The target is a DUF4180 domain-containing protein from a Pseudomonadota bacterium. The site spans its N-terminal strands, an adjoining loop and a helix near its C-terminus.

Target sequence: MIVYSLNGERVAEIVAQGAPLDSDRDVSELIAEARGSNAQWVVIPAERLSKDFFRLAATAGGFIEKFVRHKLRLAILGDVEAPAALSEKSVVFLRDSNELYARLGSVK

Starting nanobody, numbered sequentially rather than by an antibody scheme: QVQLVESGGGLVQPGGRLRLSCAASGFTSPYYLMQWYRQSPGTERELVAAIFVGYSGTDYGDSVKGRFTISRDNAKTTVYLEMNSLKPEDTATYYCSAIVDSREYWGRGTQVTVSS

The two are predicted to dock like this:
């Protein structure tokens, strides 16, 4: 995981290389590492998720809820299919690094 | 293949100036984070400056604020570190680092020595 600060927020960006994040253990280990780095944001590249990951709302909801429970803001970077029912407050979908830096780098 | 090549290091007297360059090649995205880190013997690597390319933003370590400036060449994938009012405490190996498409890359470093 790559950790940096952007506009006073610590960001944990997950490396694109690796196995799909598809188990409760994978997510729990990722959350523990992000919290150990004092991150407020976790950024997951779409390459680390299956293409259909967010189409199954029950699976996606459980995944997102773990981040919410640990007070981590979640962003997905890249091209994924997301159900329309997902709350923008719970997860942010960003097309590329330009959108990531603009969203997190805005002065507000 | 991504490559980062630092240049511009050297020996300088206290109060002097240097300009470091990081020439990057092989990037597949026009959007990236470039950083300068430094490390002295017996210390941990410390962030010096960062530039977010795409959405214009910069950041600096507390010890260099007001003395160092990070910038880029709009026509090239080249990032600069202007170092002014150099102190002996700025003596270190300076490393360029880049984050592109959720991958991290490092240069080999360039030595800066500030000594009387």
């Amino acid at each position: 995981m790559i950790v940096y600060s952007l506009n006073g927020e610590r960001v944990a960006e997950i490396v694109a290389q690796g196995a799909p994040l598809d188990s409760d253990r994978d997510v729990s280990e990722l959350i523990a590492e992000a919290r150990g780095s004092n991150a407020q944001w976790v950024v997951i590249p779409a390459e680390r998720l299956s293409k259909d990951f967010f189409r199954l709302a029950a699976t996606a909801g459980g995944f997102i809820e773990k981040f919410v429970r640990h007070k981590l803001r979640l962003a997905i970077l890249g091209d994924v299919e997301a159900p329309a029912a997902l709350s923008e407050k719970s997860v942010v979908f960003l097309r590329d690094s330009n959108e990531l830096y603009a969203r997190l780098g805005s002065v507000k | 293949q991504v490559q980062l090549v630092e240049s511009g290091g050297g020996l300088v007297q206290p109060g002097g100036r240097l300009r470091l360059s990081c020439a990057a090649s092989g990037f597949t995205s026009p959007y990236y984070l470039m950083q300068w880190y430094r490390q002295s013997p017996g210390t941990e690597r410390e962030l010096v400056a960062a530039i977010f390319v795409g959405y214009s933003g910069t950041d600096y370590g507390d010890s260099v604020k007001g003395r160092f400036t990070i910038s880029r060449d709009n026509a090239k994938t080249t990032v600069y570190l202007e170092m002014n009012s150099l102190k002996p405490e700025d003596t270190a190996t300076y490393y360029c680092s880049a984050i592109v498409d959720s991958r991290e890359y490092w240069g080999r470093g360039t030595q800066v020595t500030v000594s009387s």

All structures and binding outcomes here are computed, not measured. Each step makes one or more swaps in the template, the best design so far, and only improvements are carried forward.

What is the expected effect of Y31→F on binding? Essentially none. Without its hydroxyl, this CDR1 ring still rests on target N98 but leaves D96 and S97, and binder I99 loses target Y4. New hydrogen bonds from binder D101 to target S97 may compensate.

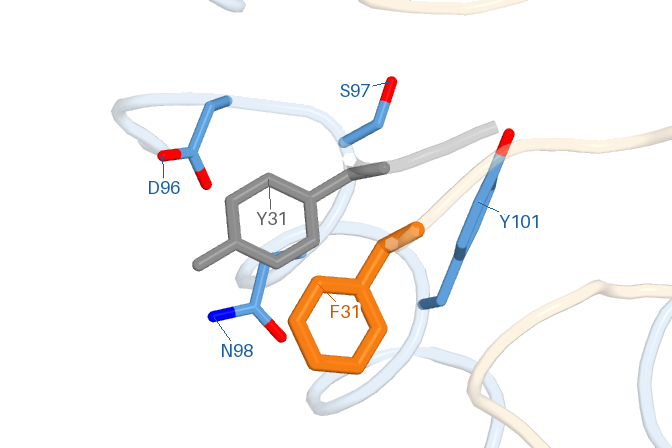
Y31→F near target D96, S97 and N98, with the old side chain gray, the new one orange and target residues blue. Here and below, any dashes link polar atoms that lie close in one sampled model; the text follows the consensus of the predictions, so the two can differ.

Is predicted binding stronger or weaker with V53→G/R103→Q/E104→Q? Far weaker, with no reliable pose. In the template's CDR3, R103 forms a salt bridge with target E47 and E104 lies against target I2, while V53 in CDR2 only grazes target Y101. Neutralizing the salt bridge is a plausible cost, though no swap is isolated.

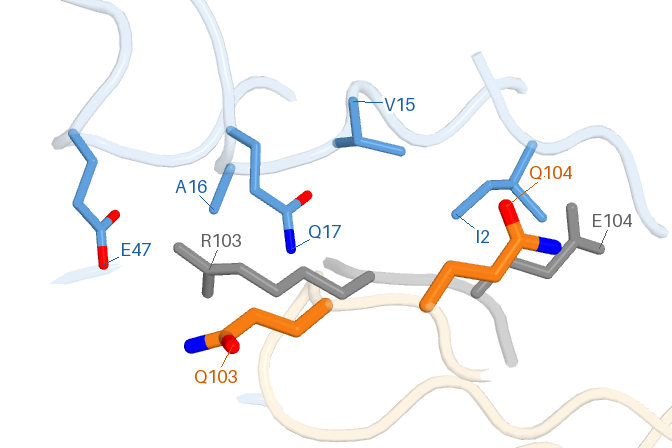
R103→Q/E104→Q near target I2, Q17 and E47.

Does Y55→G/S102→G leave modelled binding better or worse than the template's? Far worse, and the binder cannot be placed with confidence. Glycine removes both the CDR2 ring covering target Y101, A102 and G105 and the CDR3 hydroxyl bonded to target E13. Either loss, or looser loops, could be responsible.

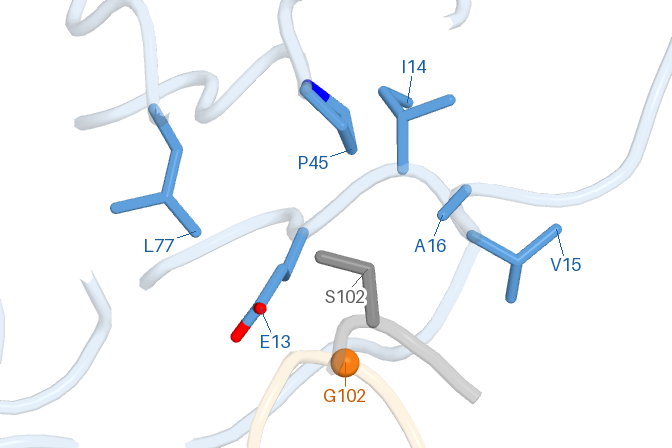
S102→G near target E13, A16 and P45.

Does G54→H/S102→A/R103→I make the predicted association less stable? Yes, much less, with no convincing complex. Alanine cannot keep serine's side-chain hydrogen bond to target E13, nor isoleucine the salt bridge to target E47. Histidine also adds bulk where CDR2 brushes target N98, so blame may be shared.

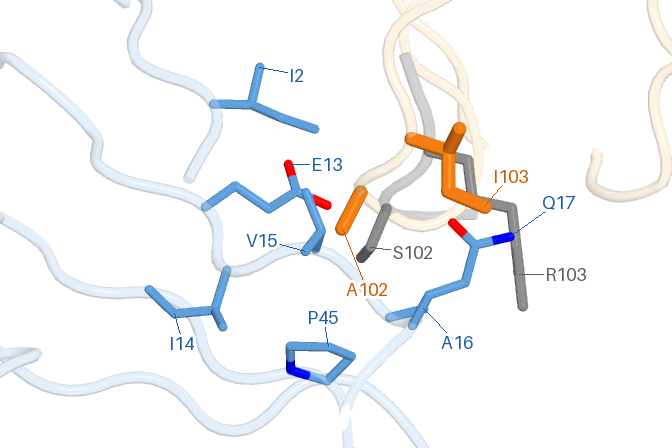
S102→A/R103→I laid onto the template's pose, near target E13, A16 and Q17.

Would the Y31→R variant improve our hit? No, a large setback is predicted, and the pose becomes uncertain. Tyrosine lies across target D96, S97 and N98. Since phenylalanine is tolerated, this patch seems to prefer a flat ring to a flexible, charged chain, despite the acidic D96.

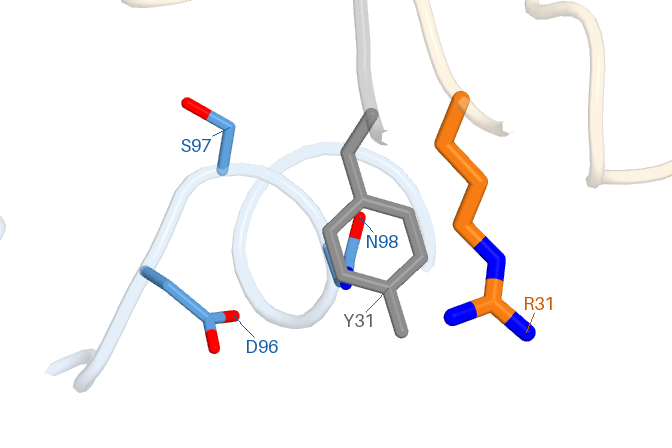
Y31→R near target D96, S97 and N98.

How is Y55→V/I99→V expected to affect binding? Hardly at all. Binder V55 still meets target Y101 and A102, giving up G105, and V99 in CDR3 holds target I2 but not Y4. The smaller nonpolar side chains apparently preserve enough packing.

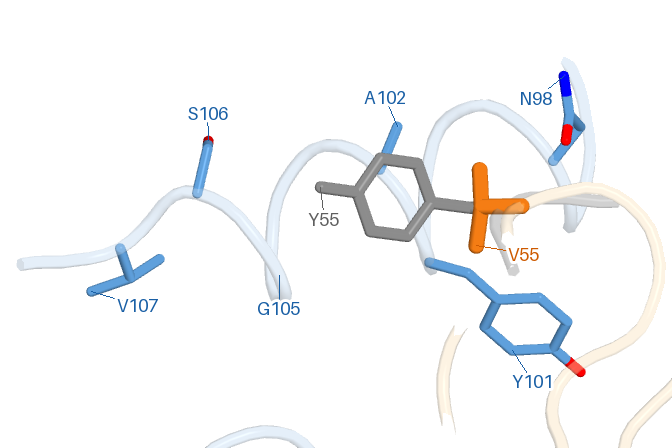
Y55→V near target Y101, A102 and G105.

Stronger or weaker: which describes the predicted binding of Y32→V/Y55→M? Much weaker, without a dependable pose. In the template, Y32 of CDR1 only skims target Y101, while binder Y55 rests on the helix. Position 55 has already tolerated valine, so ring loss there is not a sufficient explanation, and the contacts leave the cause open.

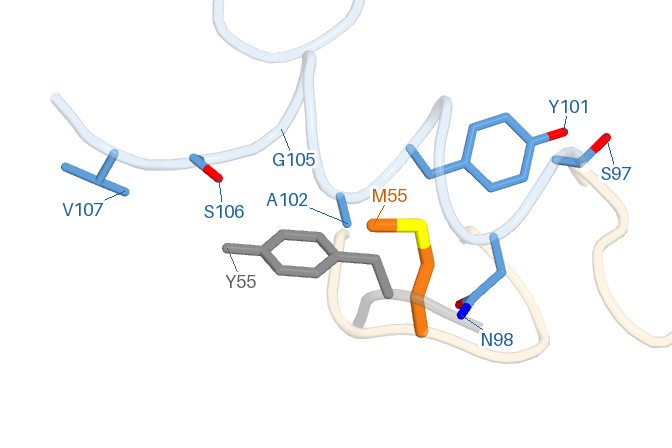
Y55→M laid onto the template's pose, near target N98, Y101 and A102.

Is I99→V/V100→L/D101→N predicted to bind better or worse than the template? Better, and it becomes the new template. Binder D101 hardly reached target A16, whereas N101 sits against target D96 and hydrogen-bonds to S97 through both side chain and backbone. A neutral amide plausibly suits the neighborhood of D96 better than another acid, although these CDR3 swaps are not separated. V99 keeps target I2 but loses Y4, and L100 just reaches target S97. Elsewhere, binder Y55 gains hydrogen bonds to target N98, and some packing contacts shift.

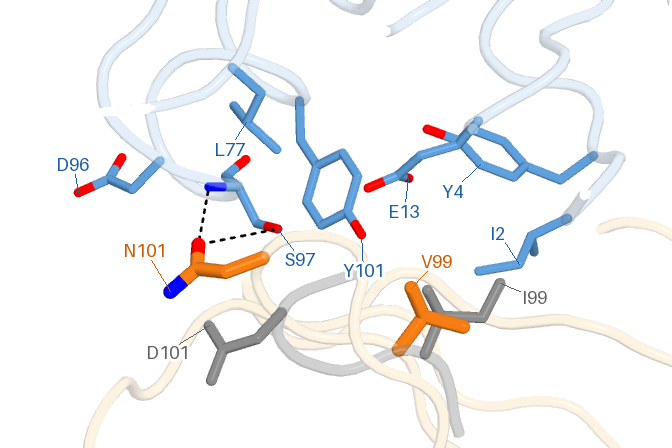
I99→V/D101→N near target I2, Y4, D96 and S97.

Does F52→N destabilize the modelled association? Yes, greatly. This CDR2 ring spans target Y4, S5, L6 and Y101. Asparagine keeps only the L6 packing and adds a hydrogen bond to the Y101 backbone, while binder Y55 loses one to target N98. The new polar bond appears a poor trade for broad hydrophobic cover.

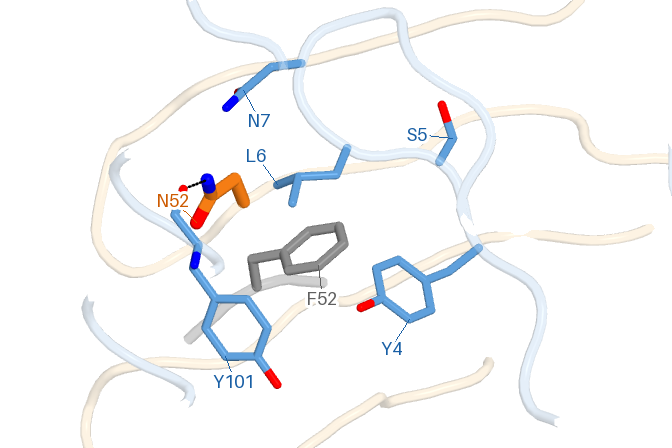
F52→N near target Y4, S5, L6 and Y101.

Would adopting D59→F/V99→F be an improvement? No, it is a major predicted setback, with no trustworthy placement. Binder V99 fits against target I2, and D59 in CDR2 only grazes target S5. Either large ring might crowd the strand.

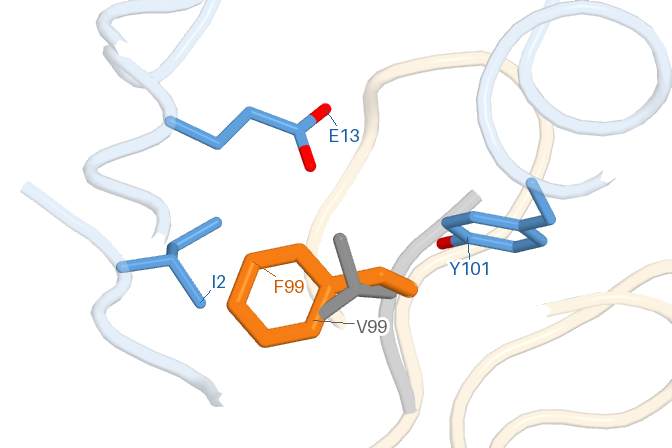
V99→F laid onto the template's pose, near target I2, E13 and Y101.

What should Y32→L/N101→S do to binding? It is expected to diminish it. Serine keeps a backbone hydrogen bond to target S97 but loses asparagine's side-chain bonds and its packing against target D96. Binder Y55 also loses its bonds to target N98. Position 32 skims target Y101 as before, so suspicion falls on the shorter serine.

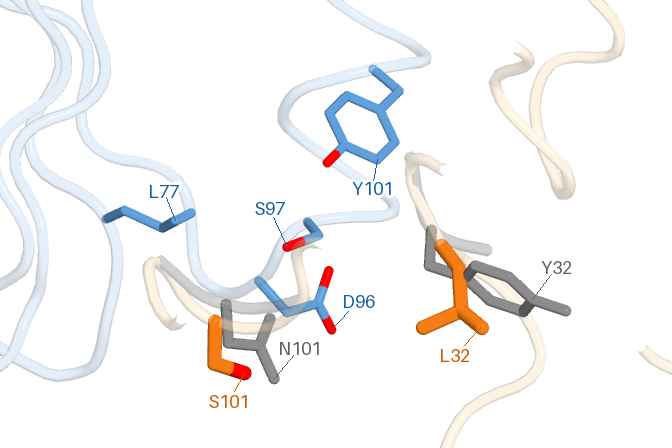
Y32→L/N101→S near target D96, S97 and Y101.

Is computed binding stronger or weaker for Q35→E/V99→H? Far weaker, and no reliable complex emerges. Q35 in CDR1 lightly touches target I2, V3 and Y4, and binder V99 leans on I2. A new charge or a larger, polar ring could each be unwelcome beside this hydrophobic stretch.

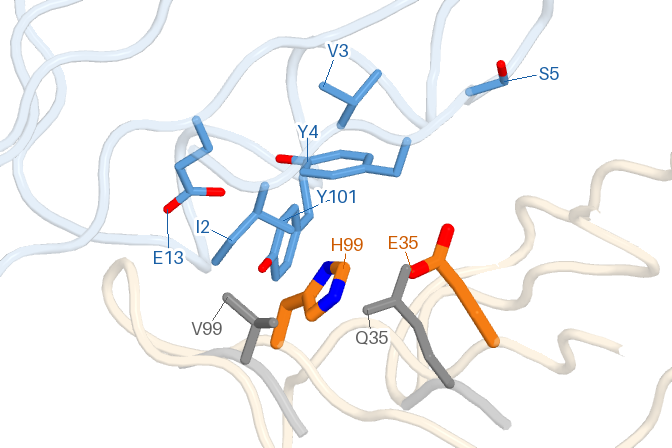
Q35→E/V99→H near target I2, V3 and Y4.

Does V53→I/G54→V leave predicted binding better or worse? Better, so both swaps join the template. Neither CDR2 position makes steady target contact before or after, and binder F52 even loses target S5, so the contacts do not explain the gain. Replacing glycine might stiffen the loop, but that is conjecture.

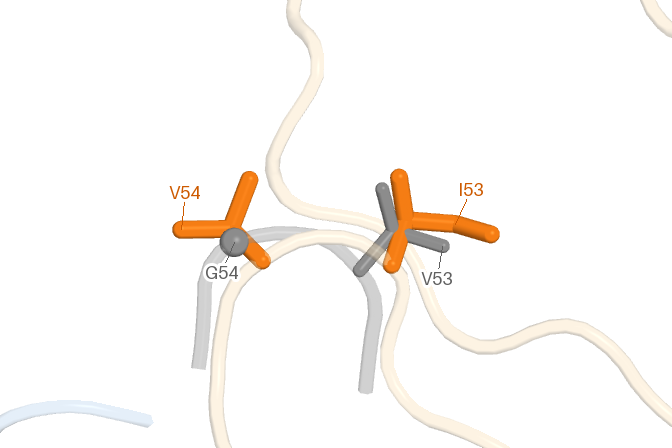
V53→I/G54→V, with no target residue close enough to be drawn.

Is the predicted association less stable with D59→S/S102→R? Yes, far less, and the pose is unresolved. Binder S102 nestles among target E13, A16 and P45, hydrogen-bonding to the first two. Arginine is probably too large there, even with an acid nearby. Losing the charge of binder D59 beside target R10 may also matter.

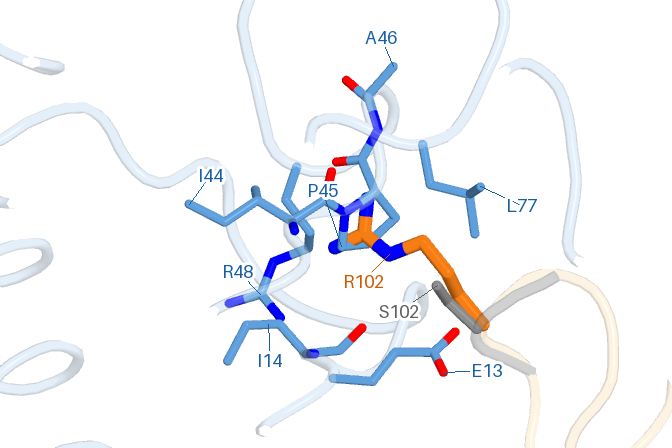
S102→R laid onto the template's pose, near target E13, P45 and L77.

Would trading the template for N101→F/S102→P advance our hit? No, the prediction is a severe setback without a credible pose. Phenylalanine cannot make asparagine's side-chain bonds to target S97. Proline lacks both a hydroxyl and a backbone NH, which would likely disrupt serine's bonding to target E13 and A16.

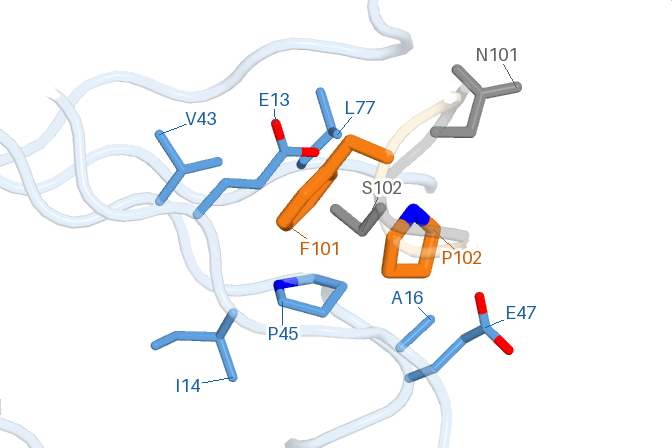
N101→F/S102→P laid onto the template's pose, near target E13, A16 and P45.

What effect on binding is expected from L33→V/Y55→R? A large decrease, with the binder's placement in doubt. L33 in CDR1 rests on target Y4, which valine may not reach. Arginine puts a charge where tyrosine hydrogen-bonds to target N98 and covers Y101 and A102. Either swap could account for the loss.

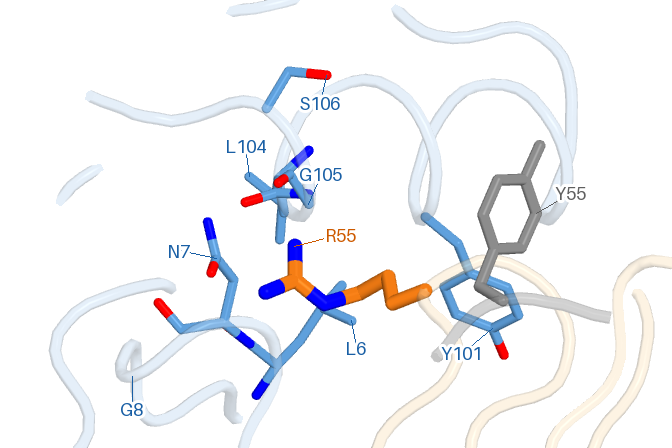
Y55→R laid onto the template's pose, near target L6, Y101 and G105.

Does Y32→L alone give stronger or weaker predicted binding? Stronger, and the template takes it up. Leucine only brushes target Y101, as tyrosine did, but neighboring binder Y31 regains target S97, suggesting an indirect effect on CDR1. Although the template has since changed, this also points to N101→S as the liability in the earlier pair.

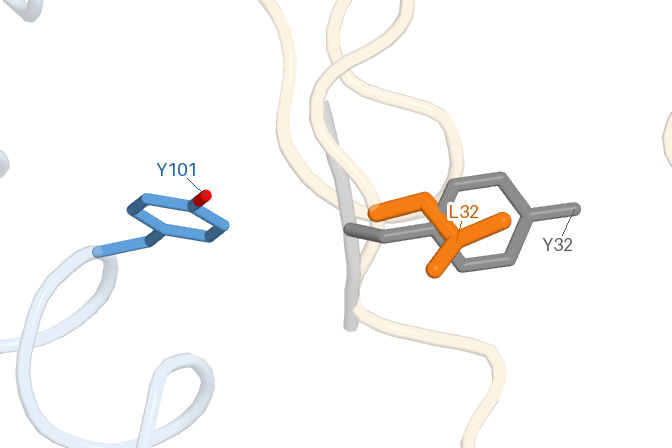
Y32→L near target Y101.

Is modelled binding better or worse after Y31→F/L32→Y/E104→Q? Neither; it looks about equal, and the template stays. Binder F31 keeps target N98 but loses S97, Y32 still skims target Y101, and Q104 meets target I2 as glutamate did, so that charge seems dispensable. The contacts do not reveal why undoing Y32→L carries no clear cost in this combination.

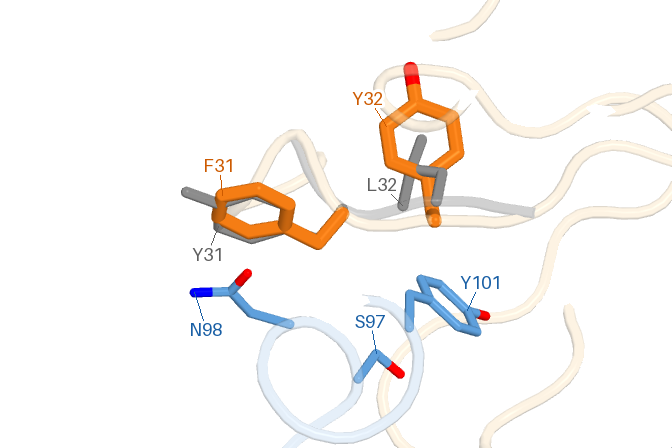
Y31→F/L32→Y near target S97, N98 and Y101.

The best design carries Y32→L/V53→I/G54→V/I99→V/V100→L/D101→N. It is predicted to bind far better than the starting nanobody, with a confidently modelled interface.

Final sequence: QVQLVESGGGLVQPGGRLRLSCAASGFTSPYLLMQWYRQSPGTERELVAAIFIVYSGTDYGDSVKGRFTISRDNAKTTVYLEMNSLKPEDTATYYCSAVLNSREYWGRGTQVTVSS

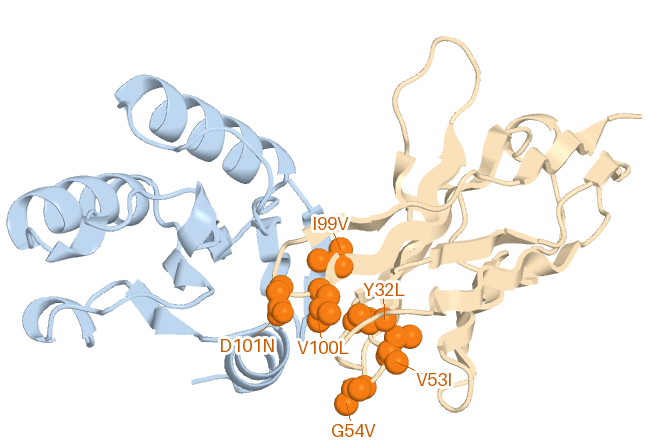
The final complex, with the target pale blue, the binder pale orange and side chains that differ from the start as orange spheres.

The predictions favor hydrophobic cover for the target's N-terminal strand: an aromatic F52 across target Y4, L6 and the helix's Y101, L33 on target Y4, and valine or isoleucine at binder position 99 on target I2. Along the helix, they favor an aromatic ring at binder position 31. Binder Y55 offers both packing and hydrogen bonds there, though valine is tolerated in the starting background.

In CDR3, they favor closely fitted polar groups: neutral N101 bonded to target S97, small S102 bonded to target E13 and A16, and positive R103 paired with target E47. The final model also links binder Q35 to the backbone of target V3, and binder D59 to target R10. Most of these preferences are inferred from combined swaps. Positions with little target contact matter too, with leucine favored at binder position 32 and the I53/V54 pair in CDR2.

The predictions argue against arginine at binder position 31 and a small polar residue at 52. Less directly, they discourage rings at 99, replacing N101 or S102, and removing the charge of R103.